Side-chain swaps in a minibinder against Fretibacterium adenosylcobinamide kinase

The surface covered by this 64-residue minibinder on adenosylcobinamide kinase from Fretibacterium comprised an exposed strand and the loops and helices around it. All structures were computed, and whether a swap strengthened, weakened or preserved binding was likewise calculated rather than measured.

Target sequence: MHLIIGGRYSGKRAYALTLFPEGVQVLICDLAREQPEAVTEAGLAINLQEAVRTLLRRDTDATEFFTARLERLRHSVLVGDEVGSGVVPVDPFERLWRDETGFLYQMLAREAERVDRVWAGIPTRLKG

Starting binder sequence: SLNMSAFKFPPSSSPRSYIFVLDLVDGEITVDFYNDEGLTEEEEKEAEENLKIALEIFEKIISQ

Predicted complex (target, then binder):
């Protein structure tokens, strides 16, 4: 599994797309739009932080949800926005979402074979 | 079901590839084009043909 994180508009999606071979169709799961269960149906999942939002609204622990699916995600690329930098949100749901996304990213980073951070279009390898 | 797909092609005269991301949004097919900087006029014509291939494949997927 390959985890890619970075700020909104950092170039994470463009970078993730360069990791796939030529001549292969890559299915993409947009977790801002699809149910989190679809994450195992695609080689590339984007907007990972939005799956946490959806799971919180269902009262489902996001770290547990993804832990149960790690084997099926072993060859996937997962892309998410960095959260938790800057001012702490006033909205209690946004605070919980920020914290729960951070916990998920810590677990995924432990389990991933490779972790990259993208900033200003520049990927930096953190693990692997 | 998933309706977003990436299609990656090598240009005929370049060591780098370019990518089309095709998506079905509100009944319309959208196309985003990545890594297209510096393509020659000839490479742009090849990319137009490769986009047609990608669209044919994508249309079969979304029409099922």
């Amino acid at each position: 599994m390959h985890l890619i994180i970075g700020g909104r508009y950092s170039g994470k999606r463009a970078y993730a797309l360069t990791l796939f071979p030529e001549g292969v169709q890559v299915l993409i799961c947009d977790l801002a739009r699809e149910q989190p269960e679809a994450v195992t149906e695609a080689g590339l999942a984007i907007n990972l932080q939005e799956a946490v939002r959806t799971l919180l609204r269902r009262d489902t622990d996001a770290t547990e949800f993804f832990t149960a699916r790690l084997e099926r995600l072993r060859h996937s690329v997962l892309v998410g926005d960095e959260v938790g930098s800057g001012v702490v949100p006033v909205d209690p749901f946004e605070r919980l979402w920020r914290d729960e996304t951070g916990f998920l990213y810590q677990m995924l980073a432990r389990e991933a074979e490779r972790v990259d951070r993208v900033w200003a279009g520049i990927p930096t390898r953190l693990k692997g | 079901s998933l309706n977003m797909s990436a299609f990656k092609f090598p240009p005929s005269s370049s060591p780098r590839s370019y990518i089309f991301v095709l998506d079905l949004v509100d009944g319309e097919i959208t196309v985003d084009f990545y890594n297209d900087e510096g393509l020659t006029e000839e490479e742009e014509k090849e990319a137009e043909e490769n986009l047609k291939i990608a669209l044919e494949i994508f249309e079969k997927i979304i029409s099922q």

In the starting model, binder Met4 and Ala6 made backbone hydrogen bonds with Ile28 and Val26 of the target strand, while binder Lys8 bonded to the target backbone at Thr18, Phe20 and Gly23. Each variant was made by editing the best design so far.

The first swap, I61R, replaced an isoleucine in the binder's helix that only grazed target Gln25. Judged against the starting design, it conferred improved predicted binding and was kept. The arginine lay against target Leu27, suggesting that its longer side chain spanned a gap that isoleucine could not.

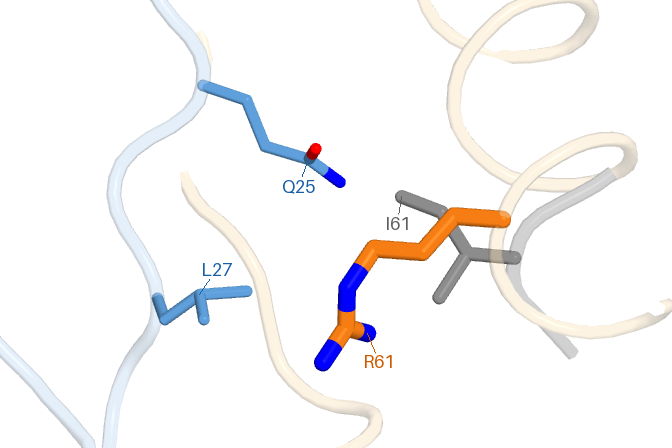
I61R is shown near target Gln25 and Leu27, with the old side chain gray, the new one orange and target residues blue. Each close-up shows one of several predicted models, with close polar atoms joined by dashes; the text follows the consensus of the predictions, so the two can differ.

E59K reversed the charge of a binder helix residue that had no lasting contact with the target. The variant's predicted grip was far tighter than before, and it was carried forward. The lysine made no steady contact either, but binder Ser5 now met target Leu27, and binder Ser17 hydrogen-bonded to target Glu22. The benefit was presumably indirect, perhaps a better charge match to a site rich in glutamates.

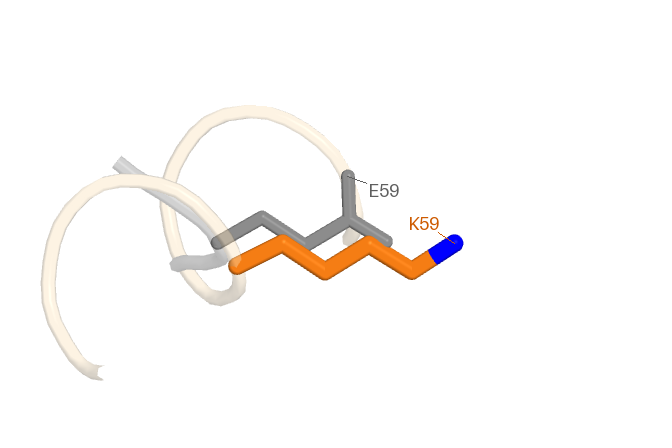
E59K is shown with no target residue close enough to be drawn.

M4E replaced the binder loop methionine that rested against target Ile28. Modelled binding with M4E worsened. The glutamate retained the backbone bond and formed salt bridges with target Arg13 and Arg33, but sat near target Asp30. Repulsion there, together with the loss of a hydrophobic side chain, may have outweighed the new bridges.

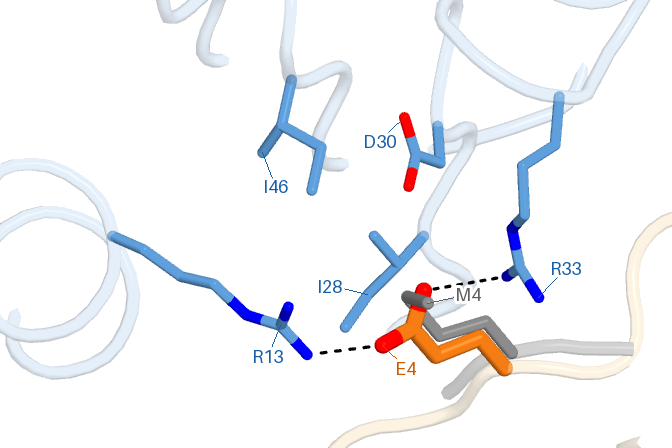
M4E is shown among target Arg13, Ile28, Asp30 and Arg33.

R61L removed the binder arginine, which by now hydrogen-bonded to target Gln25 and leaned on target Leu27. Against the best design so far, it conferred greatly diminished predicted binding. Leucine only brushed those residues, probably lacking both the reach and the polar tip to engage them.

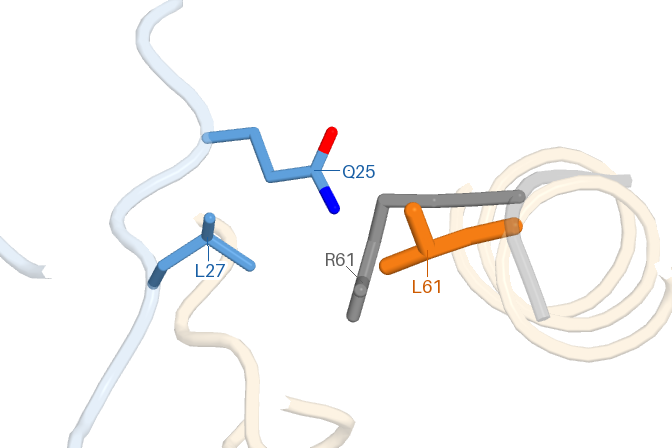
R61L is shown beside target Gln25 and Leu27.

R61V exchanged the same partner of target Gln25 and Leu27 for valine. The variant's computed grip was far looser than before. Valine merely skimmed target Gln25, again suggesting that shorter aliphatic side chains could not bridge this gap.

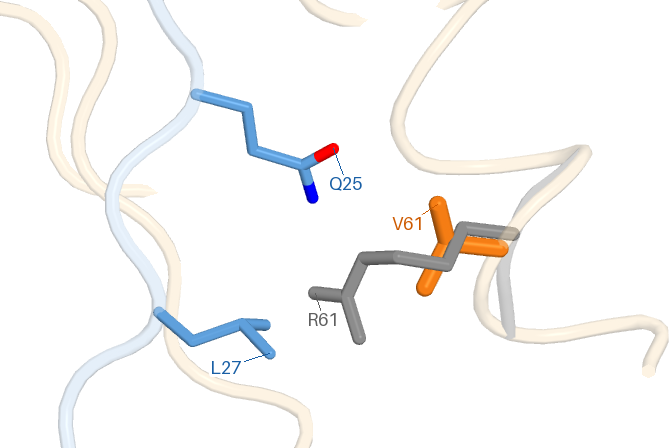
R61V is shown beside target Gln25 and Leu27.

L2F enlarged a binder loop leucine nestled among target Cys29, Glu34, Glu41 and Ala42. Predicted binding with L2F worsened. The ring kept those neighbours and added target Leu27, Ile28 and Ala38, so the contacts alone did not explain the decline. Leucine's shape may simply have fitted better.

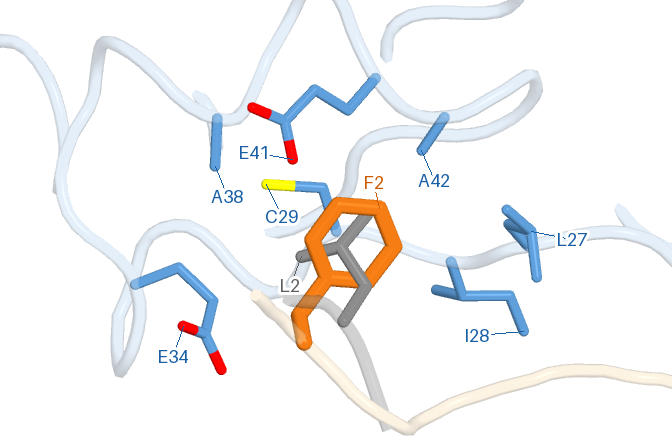
L2F is shown among target Leu27, Ile28, Cys29, Glu34, Ala38, Glu41 and Ala42.

M4E+L24K+D32E altered the binder methionine on target Ile28, a strand leucine that grazed target Arg33, and a strand aspartate with no stable target partner. Relative to the best design so far, the combination conferred diminished predicted binding. Binder Glu4 again bridged to target Arg13 and Arg33 while lying near target Asp30. Binder Glu32 also paired with target Arg13, and binder Lys24 made no lasting contact. The result resembled that of M4E alone, despite the added salt bridge.

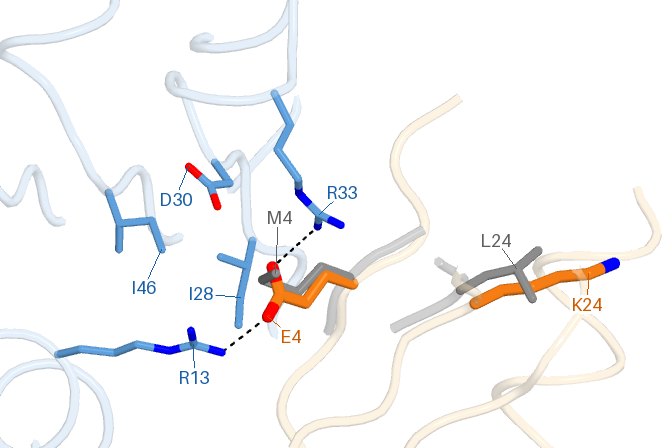
M4E and L24K are shown with target Arg13, Ile28, Asp30 and Arg33.

S5T+S13K+N50Y changed a binder strand serine that hydrogen-bonded to target Gln25, along with loop and helix residues lacking steady target contacts. The variant's predicted grip was tighter than before, and all three swaps were kept. Binder Thr5 touched target Gln25 without the hydrogen bond, while the other two positions remained unengaged. No new contact explained the gain, and no single swap could be credited.

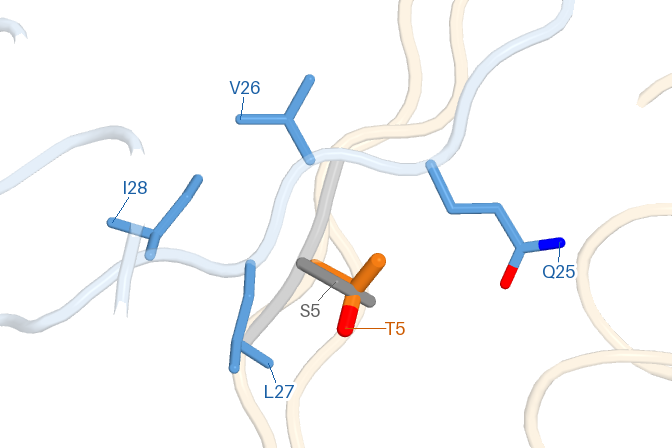
S5T is shown alongside target Gln25, Val26, Leu27 and Ile28.

A6G+D23R+Y34R replaced three binder strand residues: the alanine paired with target Val26, the aspartate salt-bridged to target Arg33, and the tyrosine covering target Ala14 and Leu17. Predicted binding worsened sharply, and the binder could no longer be placed reliably. A more flexible strand, charge repulsion and lost hydrophobic packing were all plausible causes, but could not be separated.

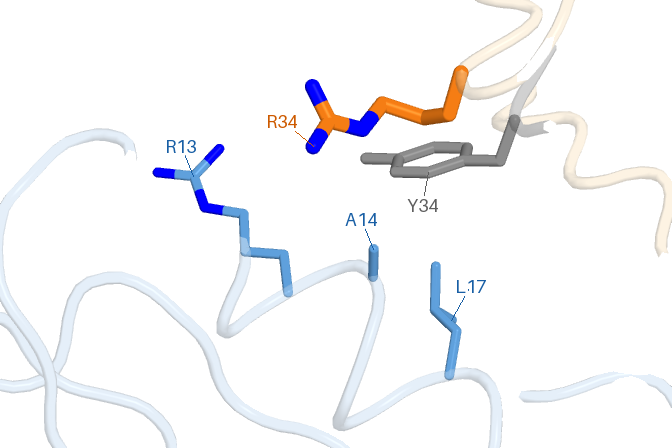
Y34R is shown near target Arg13, Ala14 and Leu17, with the variant laid onto the earlier design's pose.

D23P changed only the binder aspartate that paired with target Arg33. Judged against the best design so far, it conferred greatly diminished computed binding. Proline scarcely reached the arginine, which now touched binder Val25. Losing the salt bridge probably mattered, although proline, which lacks a backbone amide hydrogen, may also have disturbed the strand.

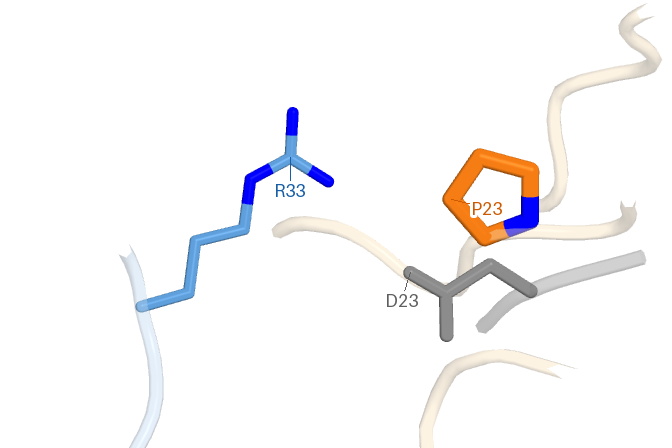
D23P is shown beside target Arg33.

V21A shortened a binder strand valine in contact with target Ile28. The variant's modelled grip was looser than before. Alanine made no steady target contact, and binder Arg61 lost its hydrogen bond to target Gln25. Although binder Ala6 now met target Leu17, the swap probably left this hydrophobic patch underfilled.

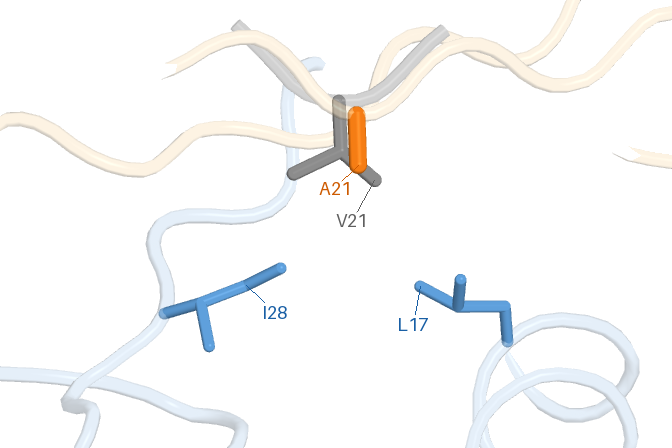
V21A is shown near target Leu17 and Ile28.

L2Y put tyrosine in place of the binder leucine among target Cys29, Glu34, Glu41 and Ala42. Predicted binding with L2Y worsened greatly. Only the contact with target Glu34 survived. As with phenylalanine, a ring seemed to suit this site poorly, and the hydroxyl may have made it still harder to bury.

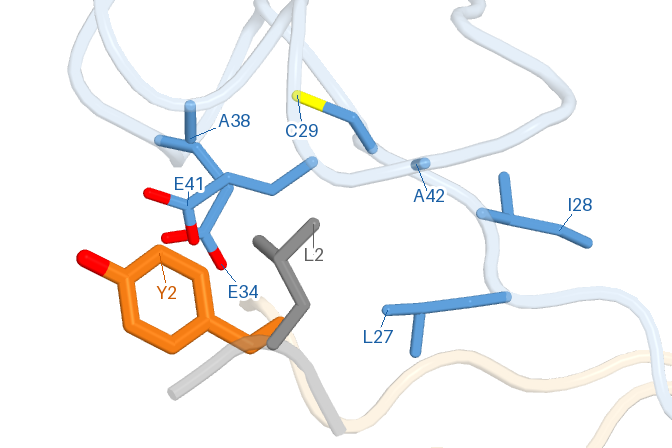
L2Y is shown with target residues including Cys29, Glu34, Glu41 and Ala42.

V21Y enlarged the binder valine that sat against target Ile28. Compared with the best design so far, it conferred much weaker predicted binding. The tyrosine touched target Leu17 and Ile28, but binder Tyr34 lost target Leu17, and binder Lys8 lost its bond to target Thr18 while gaining a salt bridge to target Glu22. The ring probably crowded a space that valine filled and alanine did not.

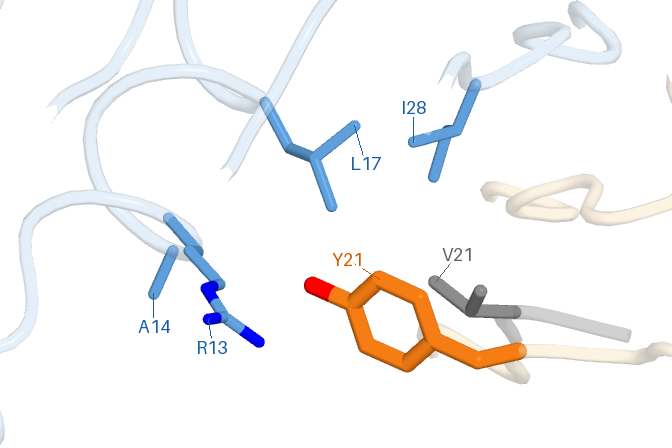
V21Y is shown among target Arg13, Ala14, Leu17 and Ile28.

Y34W replaced the binder tyrosine lying over Ala14 and Leu17 of a target helix. The variant's expected grip was looser than before. Tryptophan kept target Leu17 but traded target Ala14 for Arg13, and binder Lys8 changed partners as it had with V21Y. Extra bulk against this helix may have shifted the binder in both cases.

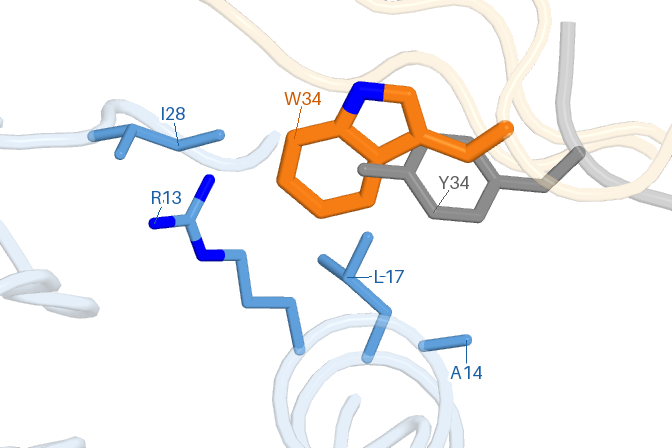
Y34W is shown among target Arg13, Ala14, Leu17 and Ile28.

M4K+T5I+L24K altered the binder methionine then touching target Ile28 and Asp30, the threonine on target Gln25, and the leucine grazing target Arg33. Computed binding with these swaps worsened. Binder Lys4 formed a salt bridge with target Asp30 but lay near target Arg33, while the other two positions kept their previous contacts. This mirrored the mixed attraction and repulsion of M4E, though the lysine's effect was not isolated.

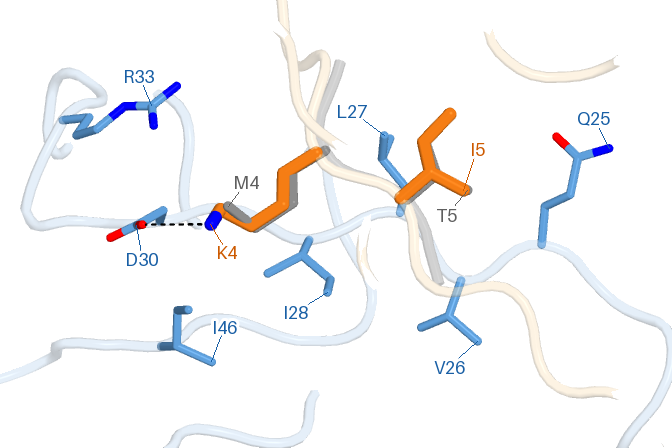
M4K and T5I are shown with target residues including Gln25, Ile28, Asp30 and Arg33.

F7T replaced a binder strand phenylalanine that rested on target Gln25. Against the best design so far, it conferred greatly diminished predicted binding. No trustworthy arrangement of the complex emerged, so new contacts could not be assigned. The ring may have supported the pairing of the strands or the binder's own fold.

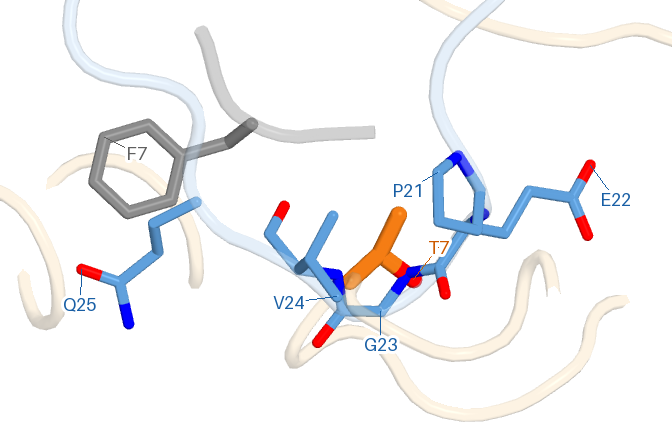
F7T is shown near target Pro21 through Gln25, with the variant laid onto the earlier design's pose.

L2E placed a charge where the binder leucine met target Cys29, Glu34, Glu41 and Ala42. The variant's predicted grip was far looser than before. The new side chain only brushed target Glu34, probably because it was repelled by the target's glutamates and could not replace leucine's hydrophobic packing.

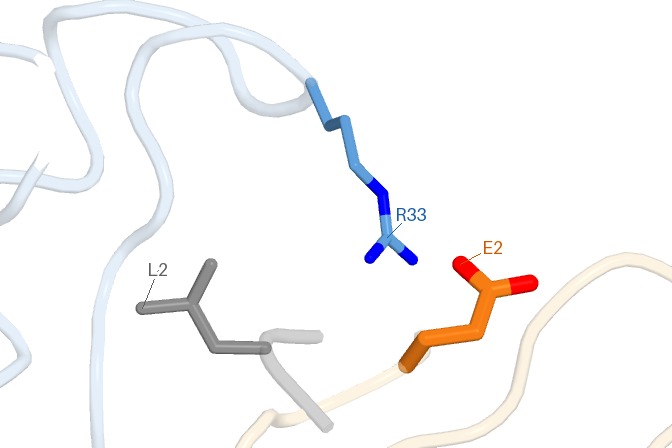
L2E is shown near target Arg33, with the old binder laid onto the new pose.

The best design overall carried S5T+S13K+N50Y+E59K+I61R. It was predicted to bind far better than the starting design, and its interface was modelled with confidence.

Final binder sequence: SLNMTAFKFPPSKSPRSYIFVLDLVDGEITVDFYNDEGLTEEEEKEAEEYLKIALEIFKKRISQ

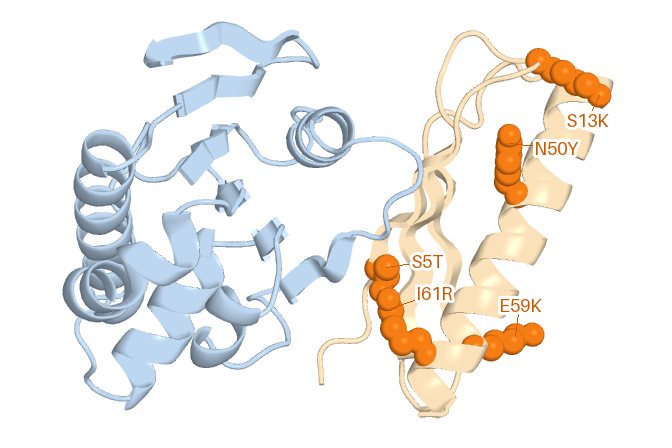
The whole final complex is shown with the target pale blue, the binder pale orange and the side chains that differ from the start as orange spheres.

The predictions favored a binder that paired its backbone with target Val26 and Ile28, held the adjoining target backbone through binder Lys8, and kept binder Phe7 against target Gln25. Around this pairing, they preferred closely sized hydrophobic side chains on the binder: Leu2 by target Cys29 and Ala42, Met4 and Val21 on target Ile28, and Tyr34 over target Ala14 and Leu17. The favored charged residues were binder Asp23 opposite target Arg33, the long binder Arg61 reaching target Gln25, and binder Lys59, which had no steady target contact.

The predictions disfavored aromatic or acidic residues at binder position 2, shrinking or greatly enlarging position 21, threonine at 7, proline at 23, tryptophan at 34, and shorter aliphatic residues at 61. Charge at binder position 4 also appeared best avoided, since either sign met a like charge on the target. Added contacts and salt bridges did not by themselves improve predicted binding.